The target is a DUF167 domain-containing protein from Nitrososphaerota.

Target sequence: MLYQVRVEFNKDFVDVNNNEITVGVRSKPIDGEANKEIIKKLSKHFGVSSANVRIRSGHKSKNKIVEII

Starting nanobody sequence: QLQLVESGGGLVQPGGSLRLSCEASGFTFSKNQMAWYRQAPGKQRELVAFITTGGTTGYADSVKGRFTISRDNAKNTVYLQMNSLRPEDTAIYYCAKHPSGEGGSGKPYWGKGTPVTVSS

Folding the sequences together gives this model.
Amino acid sequence: MLYQVRVEFNKDFVDVNNNEITVGVRSKPIDGEANKEIIKKLSKHFGVSSANVRIRSGHKSKNKIVEII
Amino acid sequence: QLQLVESGGGLVQPGGSLRLSCEASGFTFSKNQMAWYRQAPGKQRELVAFITTGGTTGYADSVKGRFTISRDNAKNTVYLQMNSLRPEDTAIYYCAKHPSGEGGSGKPYWGKGTPVTVSS
Repeated sequence: MLYQVRVEFNKDFVDVNNNEITVGVRSKPIDGEANKEIIKKLSKHFGVSSANVRIRSGHKSKNKIVEII
Repeated sequence: QLQLVESGGGLVQPGGSLRLSCEASGFTFSKNQMAWYRQAPGKQRELVAFITTGGTTGYADSVKGRFTISRDNAKNTVYLQMNSLRPEDTAIYYCAKHPSGEGGSGKPYWGKGTPVTVSS
């Protein structure tokens, strides 16, 4: 399932509405640390392996497209 | 046999428009999410737009407001309307099938691609 994901920094939450997700992360937007936290939070929220959460676009952007299997 | 055939690419001036089409066969089109990817020379393939089975759409920041994805389930076809084209949109554009609701094989299937060149 493909989702439009928006990242907010200095927060800690996951909000899902249809195919839109807003995720709050504590990690800084440096060296992929935020992406690791996003994958962890989404895999936990959806109850899937982290291997089933894949960033398909926007690796360096607050607006990402993520596939969750 | 699974097949995705893209068309509508070509050479266009900056600010111009193109409409890409992708005709699908060999699977139940209406039960699959569809997407457009692009790959510029020397770069990794990136997803630029997706459309769900229910018609919800999503876009990469680089194309939001300029590109529109749509689908016609009766024609097994997905479209990409590309407006206000820029030289950085130059790429090979690929139609892709993403399974939905399926837990097994997560990998997209890509078509052959249609080249788009935006240049003066």

All structures here are computed, so every effect on binding is a prediction rather than a measurement.

The first design substitutes H to R at position 98, in the nanobody's CDR3 (numbering runs sequentially along each chain), and predicted binding goes down sharply. In the starting design, our incumbent, H98 rests against the target's L2 and hydrogen-bonds to its E67. Arginine might seem a natural partner for that glutamate, but the variant has no reliable placement on the target. The compact ring may fit where a long side chain cannot.

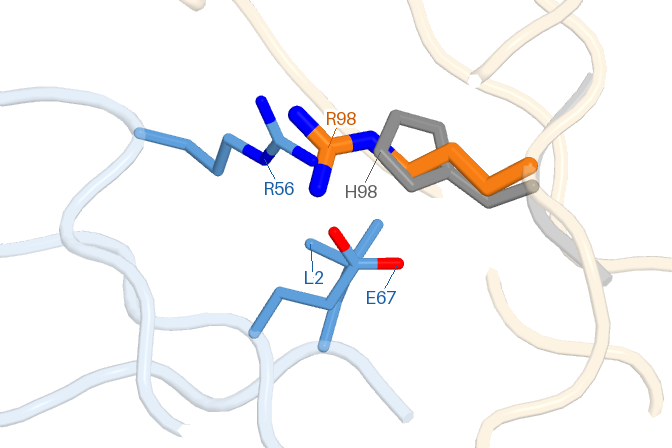
H to R at position 98, overlaid on the incumbent's pose, with the old side chain in gray, the new one in orange and target residues L2, R56 and E67 in blue. Here and below, any dashes link polar atoms that lie close in one sampled model; the description keeps to bonds found in a majority of the models.

For the variant with F to M at position 50, in CDR2, the computed affinity declines steeply. F50 lies against the target's L2, Y3 and I65, a largely hydrophobic patch on its strands. Methionine is hydrophobic too, yet the binding arrangement becomes uncertain, which suggests that the ring's shape matters as well as its greasiness.

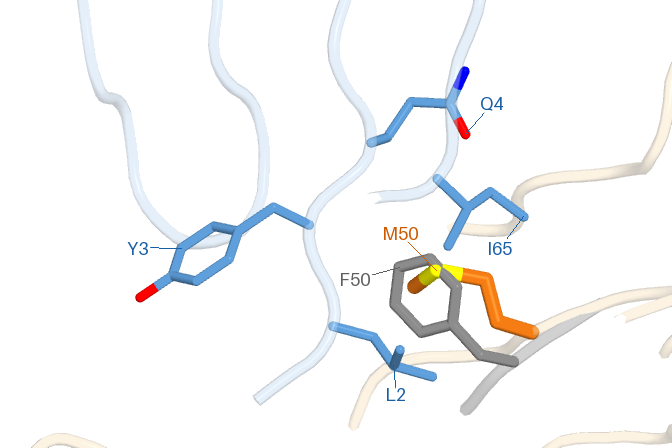
F to M at position 50, with target residues L2, Y3, Q4 and I65.

The design with Q to R at position 33, in CDR1, is predicted to be strongly affinity-lowering. Q33 touches the target's M1 and L2 and hydrogen-bonds to the backbone of L2. With arginine, no convincing complex emerges, perhaps because a longer, charged side chain cannot reproduce that fit.

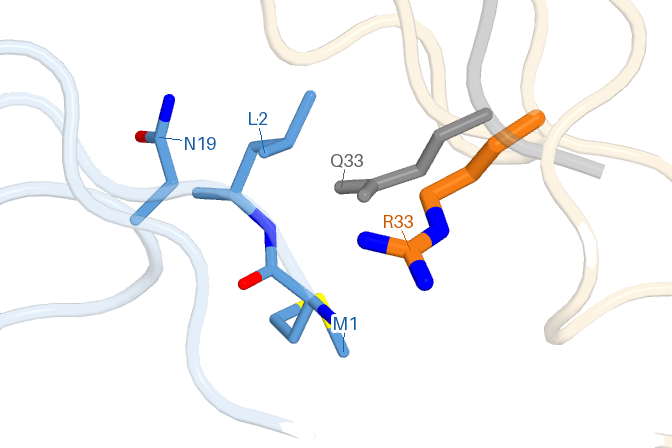
Q to R at position 33, with target residues M1, L2 and N19.

Given Q to V at position 33, the modeled binder underperforms the incumbent. Valine only grazes the target's L2, and its side chain has no polar group to offer the backbone. Losing glutamine's reach and hydrogen bond is the likely cost.

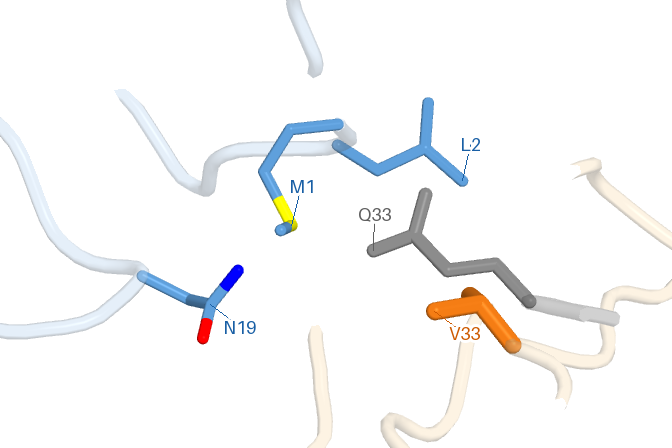
Q to V at position 33, with target residues M1, L2 and N19.

With Q to E at position 33, predicted binding comes out weaker than for the incumbent, and the nanobody's placement is in doubt. Glutamate has nearly the shape of glutamine, but it is negatively charged and lacks the amide's hydrogen-bond donor. Either difference could spoil the contact with the target's L2 backbone.

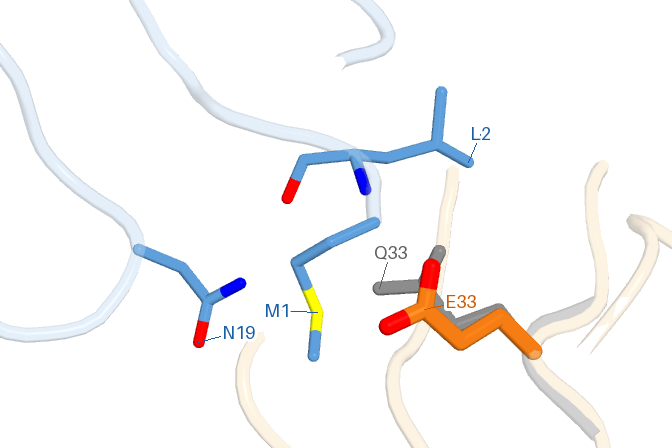
Q to E at position 33, overlaid on the incumbent's pose, with target residues M1, L2 and N19.

Next is G to A at position 106, in CDR3: essentially no predicted change from the incumbent. G106 just brushes the target's I69, whereas A106 makes backbone hydrogen bonds to the target's R54 and R56. The added bonds leave the flat result unexplained, and alanine is not kept.

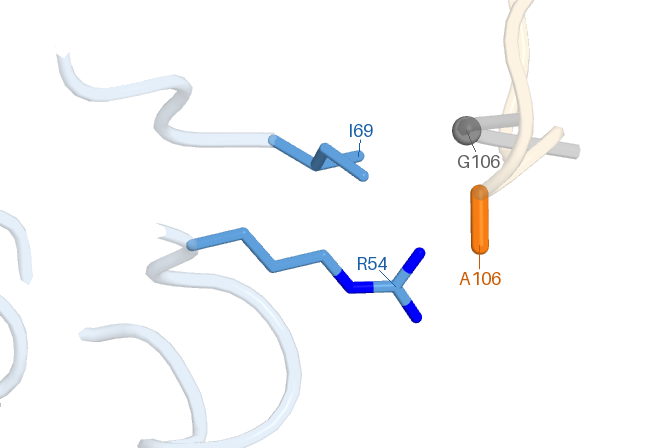
G to A at position 106, with target residues R54 and I69.

What happens with G to T at position 106 is that predicted binding goes up. Threonine settles against the target's I69, which glycine hardly reaches. Its branched side chain plausibly offers that isoleucine more surface than either glycine or alanine can. This design becomes the incumbent, and T106 is carried forward.

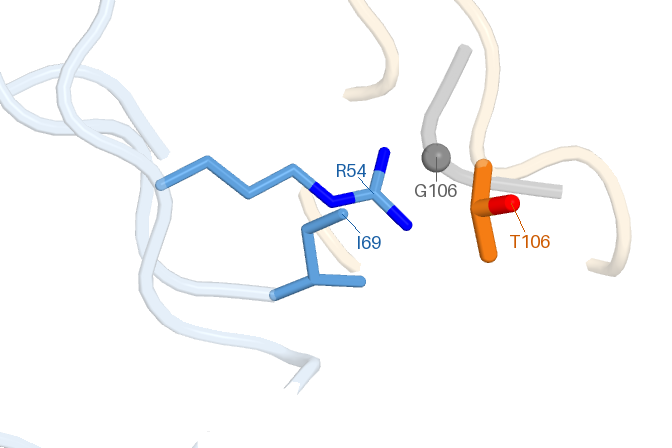
G to T at position 106, with target residues R54 and I69.

For the variant with Q to F at position 33, the expected affinity falls a long way. Glutamine's contacts with the target's M1 and L2 give way to a poorly defined complex. A bulky ring with no ordinary hydrogen-bonding group seems a poor partner for this stretch of backbone.

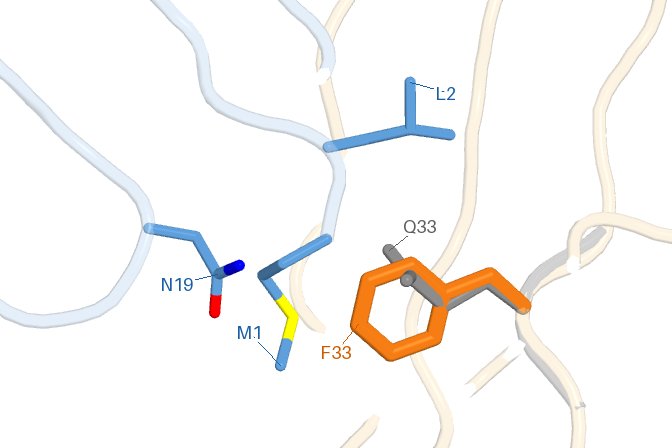
Q to F at position 33, overlaid on the incumbent's pose, with target residues M1, L2 and N19.

The substitution P to G at position 99, in CDR3, is computed to be affinity-preserving. P99 only skims the target's M1 and E67, and glycine makes no consistent contact, although the binder's T106 gains a backbone hydrogen bond to the target's R56. The proline appears to contribute little directly, but with no overall gain the incumbent stays.

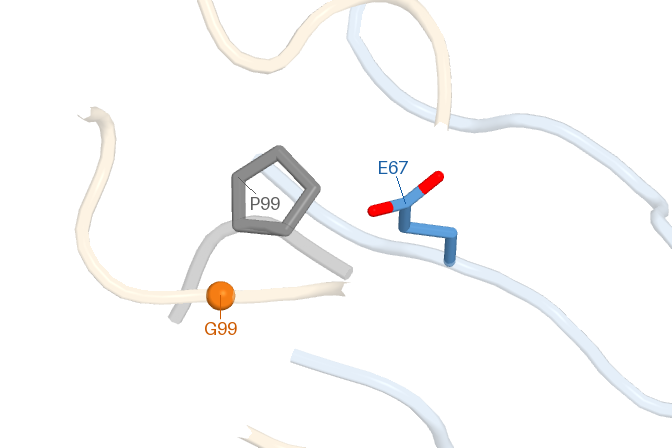
P to G at position 99, with target residue E67.

Carrying F to W at position 50, the binder is predicted to underperform the incumbent by a wide margin. Tryptophan keeps an aromatic ring, yet no dependable arrangement replaces phenylalanine's fit against the target's L2, Y3 and I65. Together with the methionine result, this points to a patch that is particular about both size and shape.

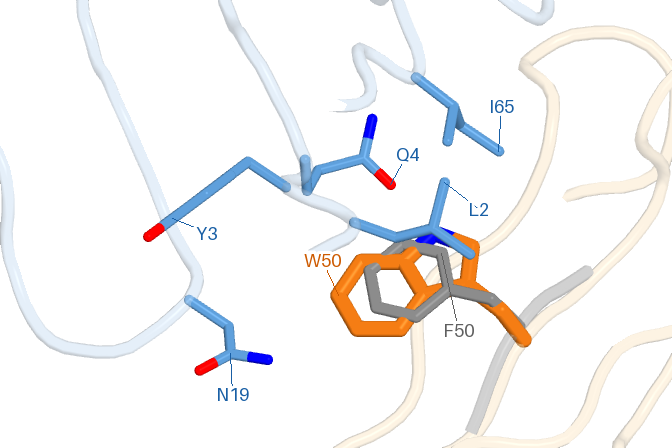
F to W at position 50, with target residues L2, Y3, Q4, N19 and I65.

With G to D at position 58, in CDR2, modeled binding comes out far weaker than for the incumbent. The glycine makes only glancing contact with the target's Q4 and I65, and the aspartate variant cannot be placed with any assurance. One possible reason is the cost of partly burying a negative charge without a suitable partner.

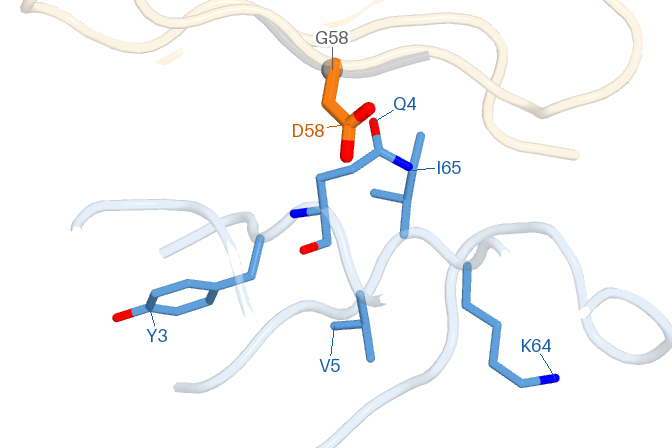
G to D at position 58, overlaid on the incumbent's pose, with target residues Y3, Q4, V5, K64 and I65.

Next is Q to D at position 33: a large predicted regression from the incumbent. The nanobody sits differently on the target, and D33 hydrogen-bonds to the target's S57 instead of meeting M1 and L2. Aspartate is shorter than glutamine and charged, so it may be unable to hold the original contact.

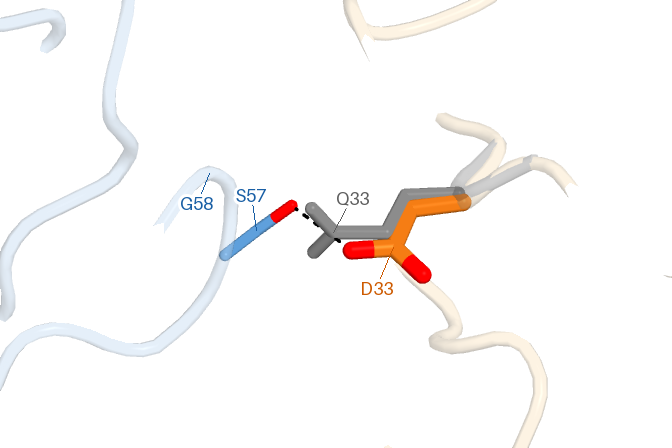
Q to D at position 33, with the incumbent overlaid on the variant's pose beside target residues S57 and G58.

What happens with Q to N at position 33 is that predicted binding stays put. The pose again changes, with N33 both touching and hydrogen-bonding to the target's S57, so asparagine is not simply doing glutamine's job. Both neutral amides fare better than their acidic counterparts, which suggests that negative charge is unwelcome here. The incumbent keeps Q33.

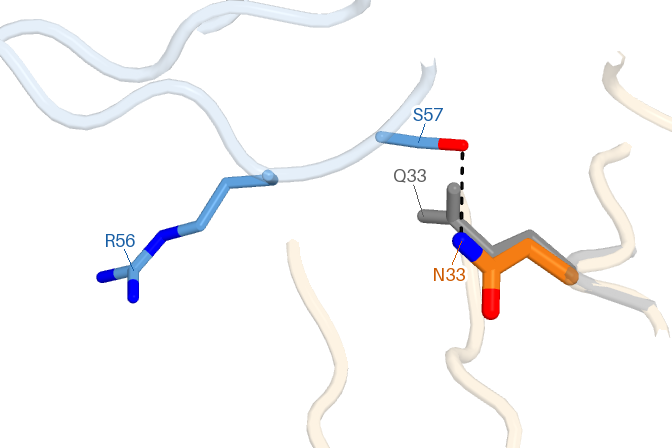
Q to N at position 33, with the incumbent overlaid on the variant's pose beside target residues R56 and S57.

For the variant with H to S at position 98, the computed affinity declines sharply, and no clear binding mode remains. Serine can form hydrogen bonds, but it is probably too small to reach the target's E67 while also covering L2, as histidine does.

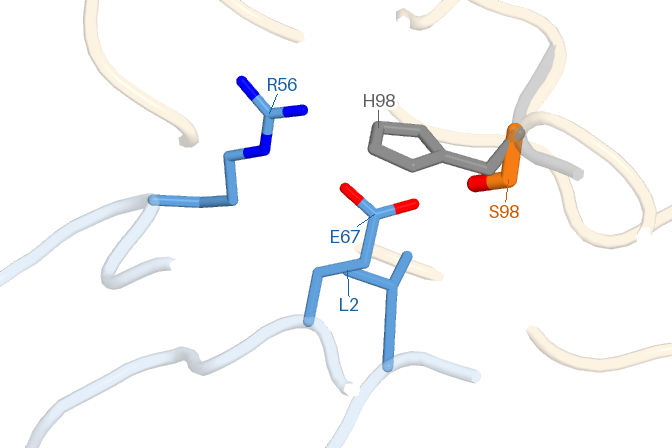
H to S at position 98, overlaid on the incumbent's pose, with target residues L2, R56 and E67.

The substitution H to R at position 98, now made with T106 in place, is predicted to be strongly affinity-lowering. Once more, giving up histidine's contacts with the target's L2 and E67 leaves the complex uncertain. The threonine farther along CDR3 does not appear to compensate.

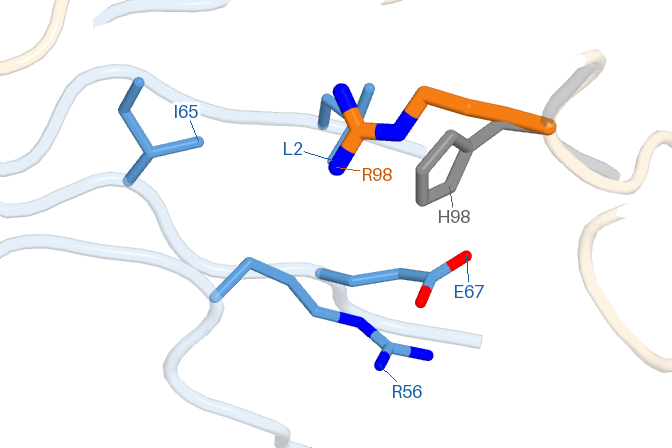
H to R at position 98, overlaid on the incumbent's pose, with target residues L2, R56, I65 and E67.

Given G to F at position 58, the modeled binder outperforms the incumbent by a wide margin. Where glycine scarcely meets the target's Q4 and I65, phenylalanine lies against Q4, N19 and E20. These residues are polar, but their side chains have carbon segments that a ring can cover, and the nearby E20 may also help explain why aspartate fares poorly here.

Contacts shift elsewhere too. The binder's W110 now meets the target's R56, while its P108 leaves that arginine and its Y59 loses a backbone hydrogen bond to the target's Q4. The gain may reflect this adjustment as well as the ring itself. F58 is kept.

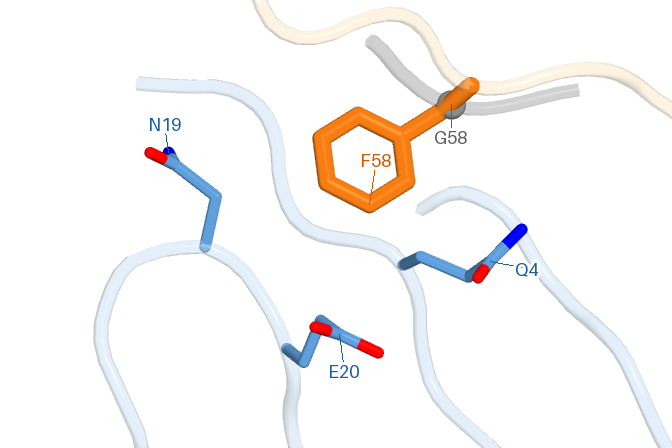
G to F at position 58, with target residues Q4, N19 and E20.

The best design overall combines G to T at position 106 with G to F at position 58. It is predicted to bind far better than the starting nanobody, with moderate confidence in the modeled interface.

Final nanobody sequence: QLQLVESGGGLVQPGGSLRLSCEASGFTFSKNQMAWYRQAPGKQRELVAFITTGGTTFYADSVKGRFTISRDNAKNTVYLQMNSLRPEDTAIYYCAKHPSGEGGSTKPYWGKGTPVTVSS

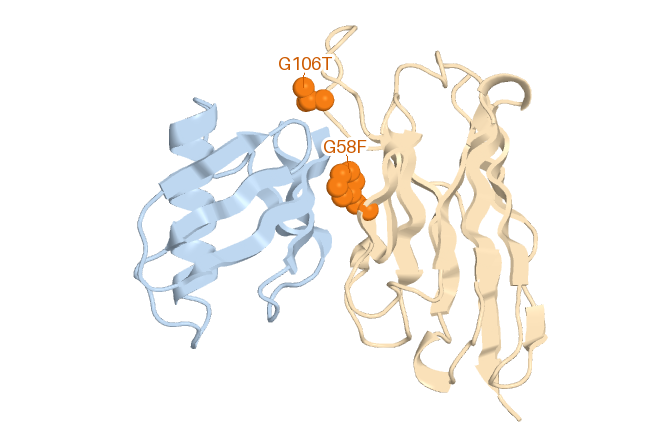
The whole final complex, with the target in pale blue, the binder in pale orange and the substituted side chains, F58 and T106, as orange spheres.

For this target, the predictions favor a binder that covers the strand surface around L2, Y3 and I65 and surrounds it with well-placed hydrogen bonds. Among the side chains tried, that means phenylalanine at binder position 50 for the hydrophobic patch, and histidine at 98 to span the target's L2 and E67. Position 33 prefers a neutral amide: glutamine holds the target's L2 backbone, while asparagine does about as well in another pose. Two former glycine sites reward added packing, with an aromatic ring at 58 against the target's Q4, N19 and E20, and a branched threonine at 106 against its I69.

Other binder residues share the modeled interface, though no substitution tests them. In the framework, L47 touches the target's L2, R56 and I65 and makes backbone hydrogen bonds to R56 and S57. The binder's Y37 and W110 also lean on that arginine, and its D61 hydrogen-bonds to the target's S61 and N63. In the loops, T52 meets the target's N19 and P108 meets its E67.

The predictions argue against acidic side chains at binder positions 33 and 58, and against arginine, valine or phenylalanine at 33. They also disfavor methionine or tryptophan at 50 and arginine or serine at 98, where keeping the general chemistry seems not to be enough without the shape.